Interviewer: The target is the LPS-assembly lipoprotein of an Alphaproteobacteria bacterium.

Target sequence: MSVRRAIVDTTRRGLVLAALTALPACGLRPLYGGGEGVSPAGAPSGGVRGDLAAIKIATIAERGGQVLRNALLDHLTPEGEPRQPLYNLVVTRAESEQSPLRRLDEVAMLQILRVSATWSLRDPTGATLTAGVSRAVARFDLTRSQPATEAARENARERAARDLAEDIRVKLALYFRQRRGL

Starting minibinder: DVEVYEEQLKALQDLMIALRKAAEAAEEGEEEEGNPFAGYSKEELAEIKEVIKEQYEQTVEGWIEAMANQ

Predicted complex (target, then binder):
Amino acid sequence: MSVRRAIVDTTRRGLVLAALTALPACGLRPLYGGGEGVSPAGAPSGGVRGDLAAIKIATIAERGGQVLRNALLDHLTPEGEPRQPLYNLVVTRAESEQSPLRRLDEVAMLQILRVSATWSLRDPTGATLTAGVSRAVARFDLTRSQPATEAARENARERAARDLAEDIRVKLALYFRQRRGL
Amino acid sequence: DVEVYEEQLKALQDLMIALRKAAEAAEEGEEEEGNPFAGYSKEELAEIKEVIKEQYEQTVEGWIEAMANQ
Repeated sequence: MSVRRAIVDTTRRGLVLAALTALPACGLRPLYGGGEGVSPAGAPSGGVRGDLAAIKIATIAERGGQVLRNALLDHLTPEGEPRQPLYNLVVTRAESEQSPLRRLDEVAMLQILRVSATWSLRDPTGATLTAGVSRAVARFDLTRSQPATEAARENARERAARDLAEDIRVKLALYFRQRRGL
Repeated sequence: DVEVYEEQLKALQDLMIALRKAAEAAEEGEEEEGNPFAGYSKEELAEIKEVIKEQYEQTVEGWIEAMANQ
């Protein structure tokens, strides 16, 4: 097991841990620190937050893709898409559903929505700077009402999309920190 | 909509090429710089490959449906 890479993989439940460790770091760390003596060529001002804000998110196919893209916009560029993007993020999404075994005499059956995203961050020339895979799981109830079931499924897609967007944001932020030597 | 699927397929193909190069470099005992998958273990590369293959297949299905609806 790779310890360095396992830190990110083992912290899915560690959203709480990441939140706890981020408070002092976000308030004091050079995540906001722009007082660097050397700026990488083409790097936006504002440190890692500025790097994230300079990402243009490519359109993602299908309705589930639009849900994910909206979540990415909220997490990466909450103050709006960049006018002069320095990076292009291409994301490809897939989903599947899985039912745990349940007896039909129960009021509702549980469904597990699994969503995966492969993402690549590119510079303006089209070269890949970094890439990765993110996964999320969300549960929803199957009922006899088709409209209610479809609404629950869509809600699960939204929840999975938020989880994916946060994971992607964290991984991109780590990449930019490493690139800046922080 | 067809163009969006095509962009996604191209991105997956580019990543699959990078993945194959990283796996080949690891087998030859070489270090590969500039590859986004450099430094991944053989098991990690295999897992990423399976995810990319799954996404490629689903994206092709979407692409075919989009073309049929033009």

Designer: Every structure and binding effect we discuss is computed, not measured.

Interviewer: In binder helix 2, Gln55 hydrogen-bonds to the target's Thr92, Ser116 and Thr118. Would changing glutamine 55 to tyrosine cost it grip?

Designer: Yes, its predicted grip loosens, so the starting design remains the incumbent. The candidate has no reliable placement. A bulky ring probably cannot reproduce the amide's bonds to these strands.

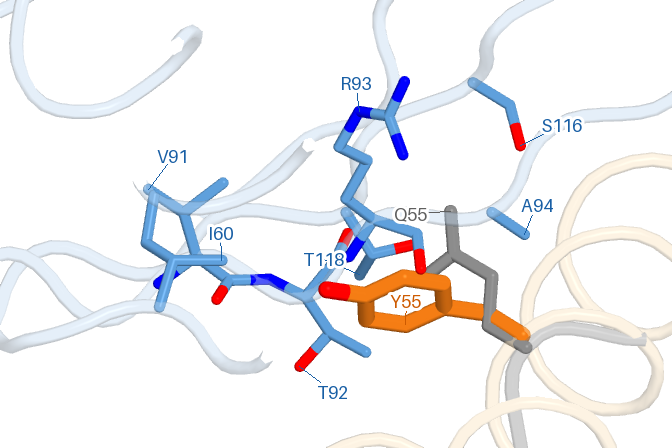
Glutamine 55 (gray) to tyrosine (orange), overlaid on the earlier pose, with target residues including Thr92, Ser116 and Thr118 in blue. The close-ups each come from a single predicted structure, whose polar contacts are dashed; the text goes by what most predictions agree on, which may be fewer bonds.

Interviewer: Glu7, in binder helix 1, only grazes the target's Ala58 and Val90. Any benefit from glutamate 7 to histidine?

Designer: Yes, a predicted benefit, and this becomes the incumbent. His7 rests against Val90, whose nonpolar surface may suit a ring better than a carboxylate. Binder Gln8 also gains contact with target Thr92, and binder Tyr40 bonds to the backbone of target Ala131, while binder Gln55 loses its bond to Thr92's backbone.

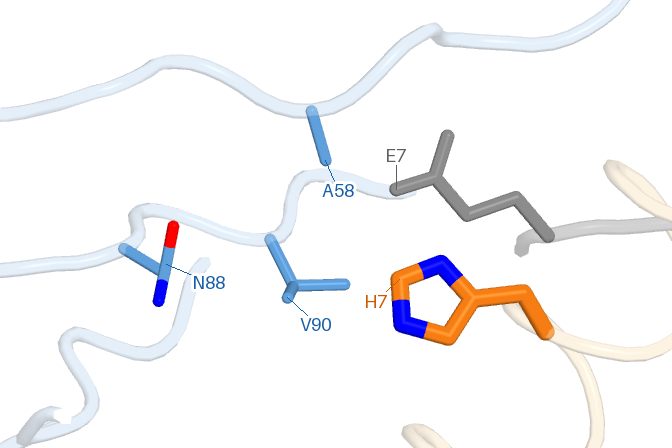
Glutamate 7 to histidine, beside target Ala58, Asn88 and Val90.

Interviewer: Binder Ala11, in helix 1, brushes target Val90 and Arg122. How does alanine 11 to valine affect recognition?

Designer: Predicted recognition suffers badly, and the edit is dropped. No dependable binding arrangement emerges. The branched side chain may be hard to accommodate in this version of the interface.

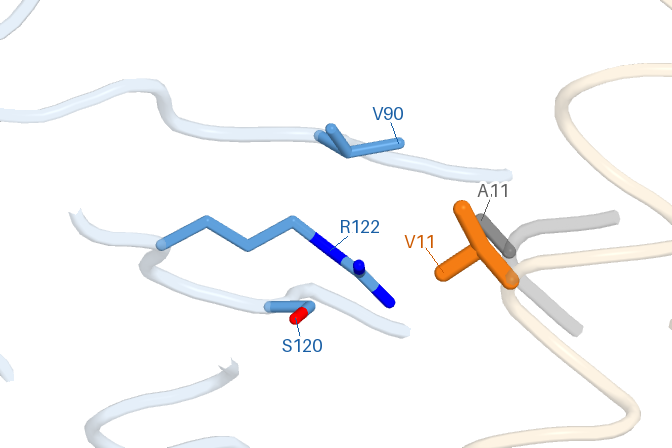
Alanine 11 to valine, with target Val90, Ser120 and Arg122.

Interviewer: Binder Gln55 now bonds to target Thr92, Ser116 and Thr118 and lies against Arg93. Does glutamine 55 to asparagine strengthen the hold?

Designer: No, modelled binding gets much weaker, so the incumbent stays. The candidate's position is uncertain. Perhaps the shorter amide cannot reach the same partners from where the helix currently sits.

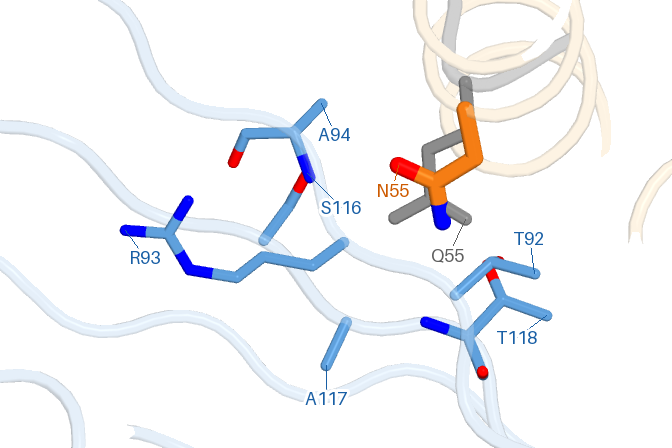
Glutamine 55 to asparagine, overlaid on the earlier pose near target Thr92, Ser116 and Thr118.

Interviewer: Binder His7 rests on target Val90. Does histidine 7 to arginine make a weaker or stronger partner?

Designer: Much weaker, the prediction suggests, so histidine stays. There are no trustworthy contacts to inspect, but a long, charged side chain may cover valine less well than a compact ring.

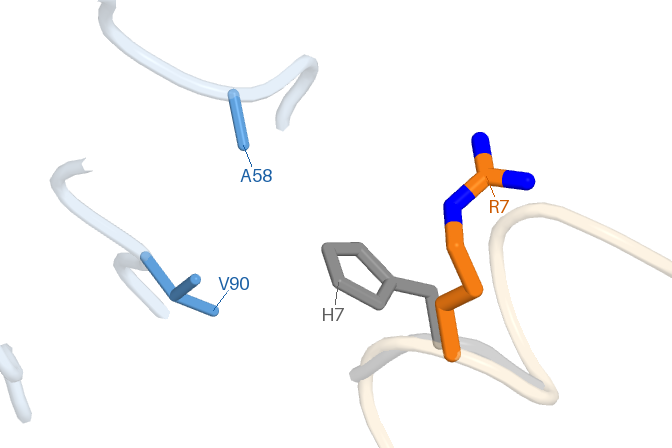
Histidine 7 to arginine, overlaid on the earlier pose beside target Ala58 and Val90.

Interviewer: Take alanine 11 to valine, alanine 38 to serine and glutamine 55 to asparagine together. In the binder, Ala11 skims target Val90 and Arg122, loop residue Ala38 has no stable contact, and Gln55 bonds to the target's strands. Does this give a stronger partner than the incumbent?

Designer: Yes, a far stronger predicted partner, and all three edits carry forward. The binder shifts, and its Val11 settles against Val90 and Arg122. Its Asn55 hydrogen-bonds to target Ser116, Thr118 and the Arg93 backbone, and its Glu54 gains a bond to Ser116. Its Ser38 makes no lasting contact.

Two of these edits were very harmful alone. The shift may let them fit together, but no single edit can take the credit.

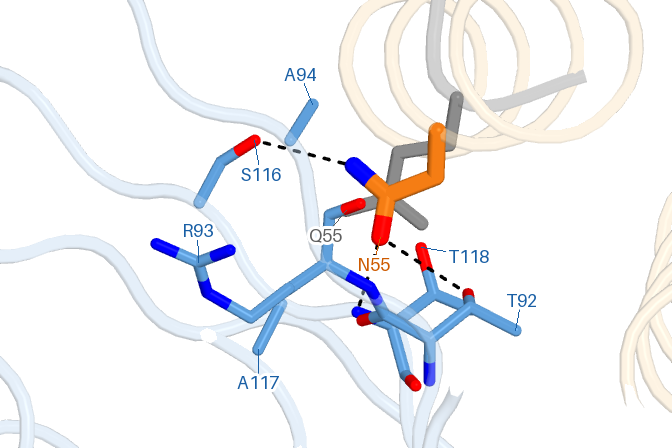
Glutamine 55 to asparagine, among target Thr92, Arg93, Ser116 and Thr118.

Interviewer: In the binder's loop, Pro36 lies on target Thr128 and Thr130, and Gly39 grazes target Arg12. In helix 2, Gln58 touches target Ala94 and bonds to Glu95's backbone. Would proline 36 to leucine, glycine 39 to aspartate and glutamine 58 to asparagine loosen the grip?

Designer: Yes, the computed grip loosens, and none is kept. Leu36 retains both threonines, Asp39 has no steady partner, and Asn58 bonds to target Arg93's backbone instead. The binder loses Asp14's salt bridge and some packing by Leu15 and Phe37, which may explain the decline, though its Asn55 gains packing against target Thr118.

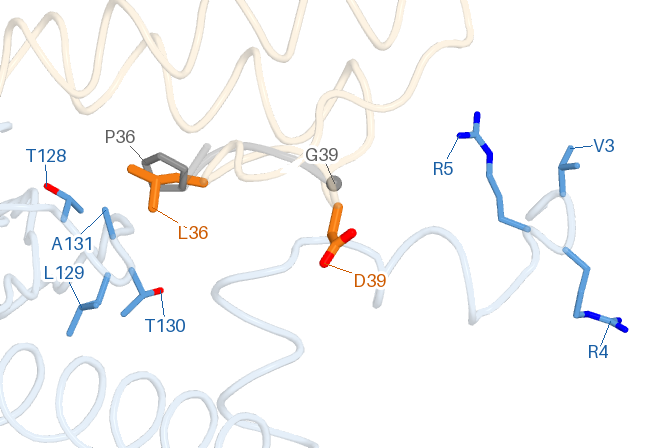
Proline 36 to leucine and glycine 39 to aspartate, with target residues including Thr128, Thr130 and Ala131.

Interviewer: Binder Ala18, in helix 1, has no consistent target contact. Any benefit from alanine 18 to leucine?

Designer: Yes, a benefit is predicted, making this the incumbent. Leu18 reaches Thr128 in a target loop, while binder Pro36 lets go of it. The longer side chain plausibly covers the threonine's nonpolar part.

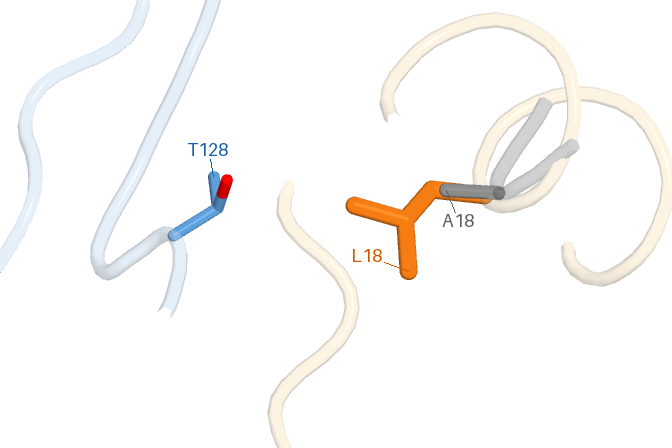
Alanine 18 to leucine, beside target Thr128.

Interviewer: Binder Val11 sits against target Val90 and Arg122. What does returning valine 11 to alanine do to recognition?

Designer: Predicted recognition looks essentially the same, and the incumbent keeps valine. Alanine still meets Val90 but not Arg122, and binder Phe37 loses target Ala131. Valine's extra bulk seems dispensable in this setting.

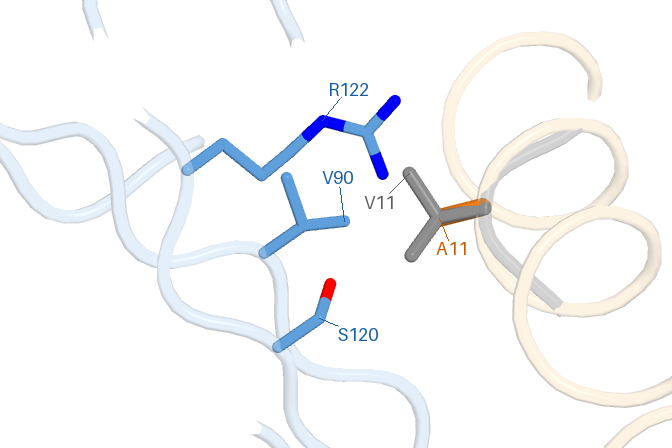
Valine 11 to alanine, with the old binder overlaid on the new pose near target Val90 and Arg122.

Interviewer: Asp14, in binder helix 1, forms a salt bridge with target Arg122. Does aspartate 14 to asparagine strengthen the hold?

Designer: No, expected binding gets far weaker, so aspartate stays. The candidate cannot be placed with confidence. Asparagine is similar in size but neutral, which suggests that the charge facing Arg122 matters.

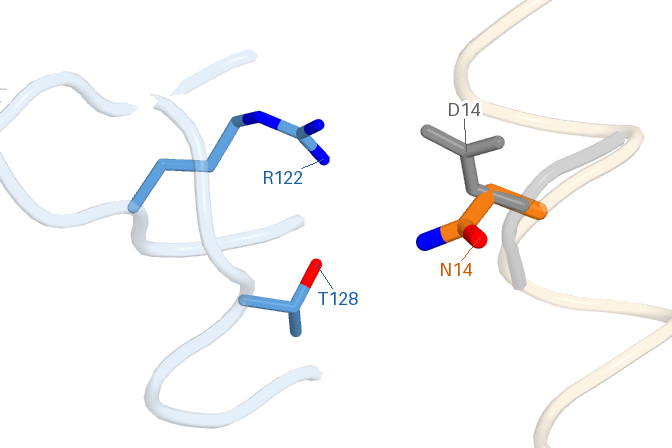
Aspartate 14 to asparagine, overlaid on the earlier pose near target Arg122 and Thr128.

Interviewer: Along binder helix 2, Glu47 brushes target Arg135, Val51 meets target Val133, and Ile52 meets target Thr118. With glutamate 47 to glycine, valine 51 to serine and isoleucine 52 to valine, is the candidate weaker or stronger?

Designer: Far weaker, by prediction, and it is set aside. Its placement is unresolved. Smaller side chains may strip away nonpolar packing, and glycine may destabilise the helix, but these effects cannot be separated here.

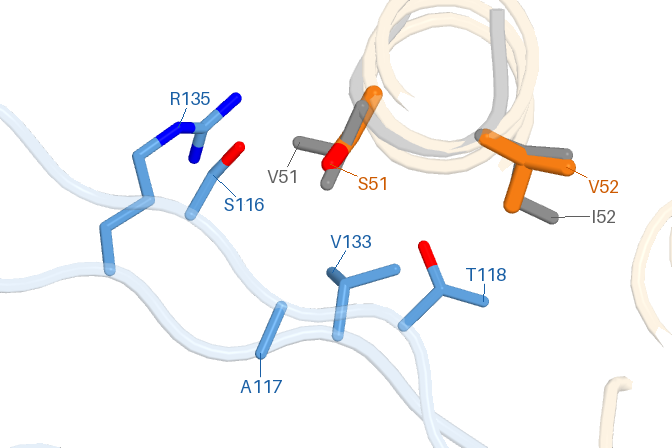
Valine 51 to serine and isoleucine 52 to valine, overlaid on the earlier pose near target Thr118 and Val133.

Interviewer: Leu15, in binder helix 1, contacts target Ser120 and Ala131. Could you tell me whether leucine 15 to alanine gives a stronger partner?

Designer: No, an equivalent one in the prediction, so leucine remains. Ala15 only skims target Thr118. Binder Ile52 and Asn55 lose packing and a hydrogen bond there, respectively, and Asn55 loses packing against target Thr92. These losses don't explain the unchanged outcome.

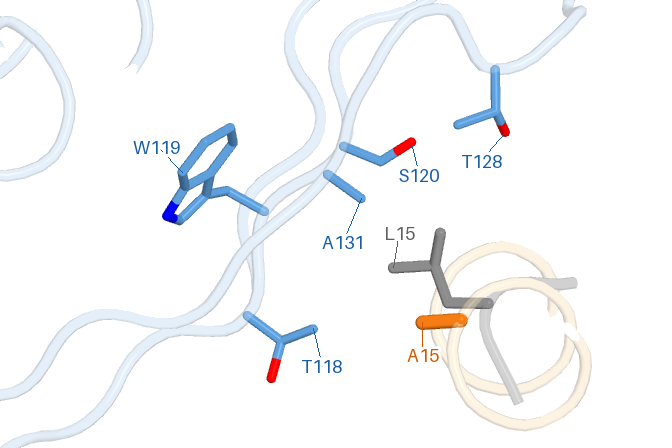
Leucine 15 to alanine, with target Thr118, Ser120 and Ala131.

Interviewer: Binder Val51 leans on target Val133. Would valine 51 to glutamine cost grip?

Designer: Yes, the modelled grip loosens sharply, and valine stays. No convincing complex emerges. A longer, polar side chain probably suits this nonpolar contact poorly.

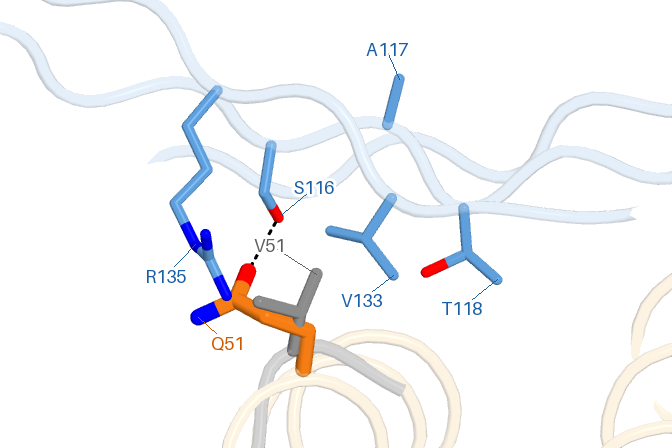
Valine 51 to glutamine, near target Ser116, Val133 and Arg135.

Interviewer: Binder Val11 contacts target Val90 and Arg122, Leu18 covers target Thr128, and Asn55 bonds to target Ser116 and Thr118. Any benefit from combining valine 11 to isoleucine, leucine 18 to lysine and asparagine 55 to glutamine?

Designer: None. The set is a large predicted liability and is discarded. Without a reliable structure, blame is hard to assign. Glutamine served earlier, but the shifted interface may leave less room for longer side chains.

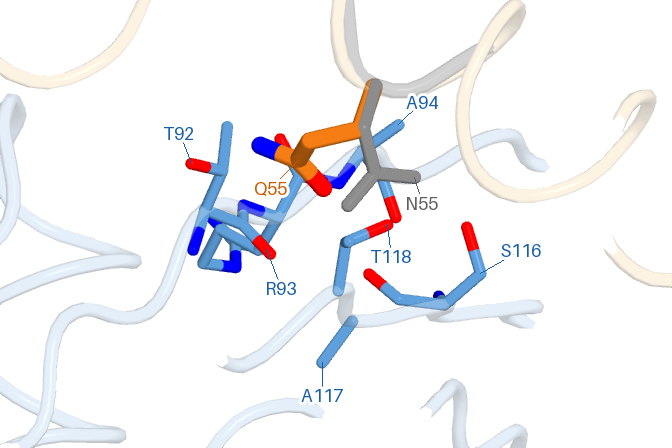
Asparagine 55 to glutamine, overlaid on the earlier pose among target Thr92, Ser116 and Thr118.

Interviewer: Binder Glu47 makes only glancing contact with target Arg135. How does glutamate 47 to methionine affect recognition?

Designer: Computed recognition suffers greatly, so glutamate stays. The binding arrangement becomes uncertain, which so light a contact doesn't explain. Negative charge near Arg135 might help even without a steady salt bridge.

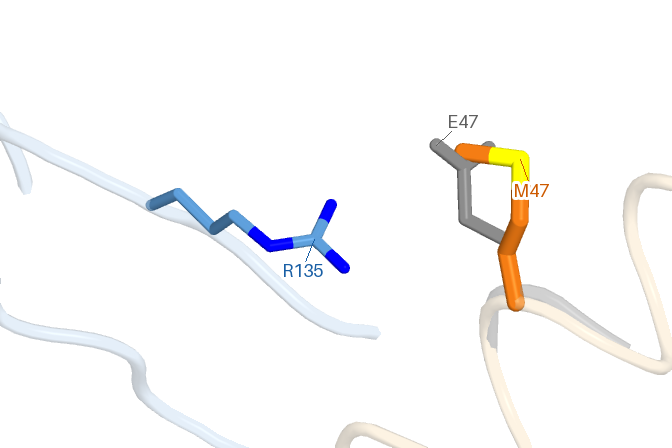
Glutamate 47 to methionine, overlaid on the earlier pose beside target Arg135.

Interviewer: The binder's Lys21 in helix 1, Tyr40 in the loop and Lys53 in helix 2 currently lack stable target contacts. Do lysine 21 to arginine, tyrosine 40 to lysine and lysine 53 to aspartate strengthen the hold?

Designer: Yes, together they strengthen predicted binding, and this becomes the incumbent. None of the new residues steadily engages the target, but binder Glu50 gains a salt bridge to target Arg135. The effect looks indirect, perhaps through rearranged surface charges.

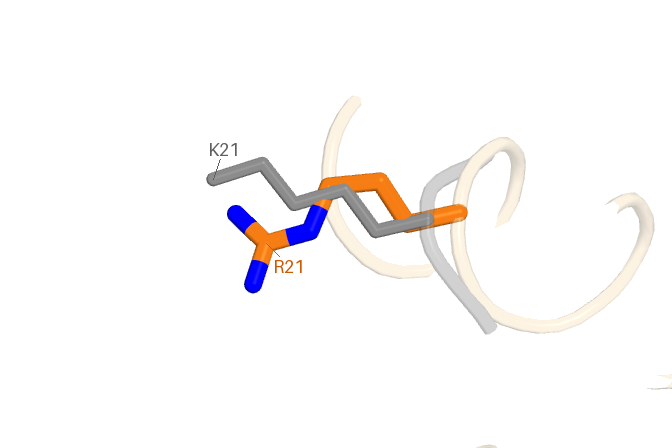
Lysine 21 to arginine, with no target residue close enough to draw.

Interviewer: In this incumbent, binder Asp14 still pairs with target Arg122. Does aspartate 14 to asparagine make a weaker or stronger partner here?

Designer: Weaker, it appears from the prediction, so the edit is dropped. Asn14 hydrogen-bonds to target Thr128 instead, which apparently cannot replace the charge pair.

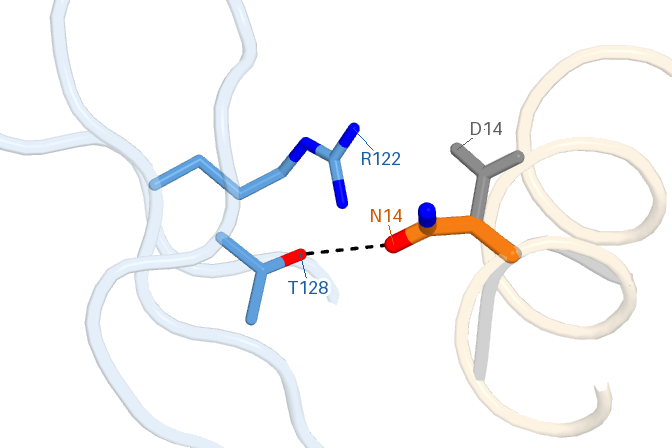
Aspartate 14 to asparagine, with target Arg122 and Thr128.

Interviewer: Which design comes out best overall?

Designer: The present incumbent, predicted to bind far better than the start: DVEVYEHQLKVLQDLMILLRRAAEAAEEGEEEEGNPFSGKSKEELAEIKEVIDENYEQTVEGWIEAMANQ

It carries His7, Val11, Leu18, Arg21, Ser38, Lys40, Asp53 and Asn55.

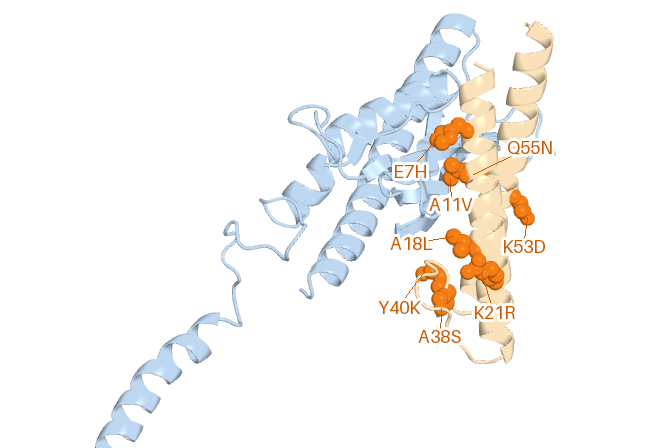
The final complex, with the target pale blue, the binder pale orange and side chains that differ from the start as orange spheres.

Interviewer: What does this target want from a binder?

Designer: The predictions favor two helices lying against its strands. On binder helix 1, they favor histidine at 7 and a small nonpolar residue at 11 against target Val90, a negative charge at 14 for target Arg122, and leucine at 18 for target Thr128. Position 15 tolerates alanine. Binder Val4, Tyr5 and Gln8 meet the target loop around Ala61, and binder Leu12 meets its strands, though these four go untested.

On helix 2, they favor an amide at 55 bonding to target Thr92, Ser116 and Thr118: glutamine in the original pose, asparagine in the shifted one. They also favor valine at 51 against target Val133, and acidic residues at 47 and probably 50 near target Arg135.

They disfavor neutralising binder position 14 or 47, arginine at 7, polar residues at 51 and tyrosine at 55. Positions 11 and 55 are best judged in context, since edits predicted to hurt alone can belong to a much better combination.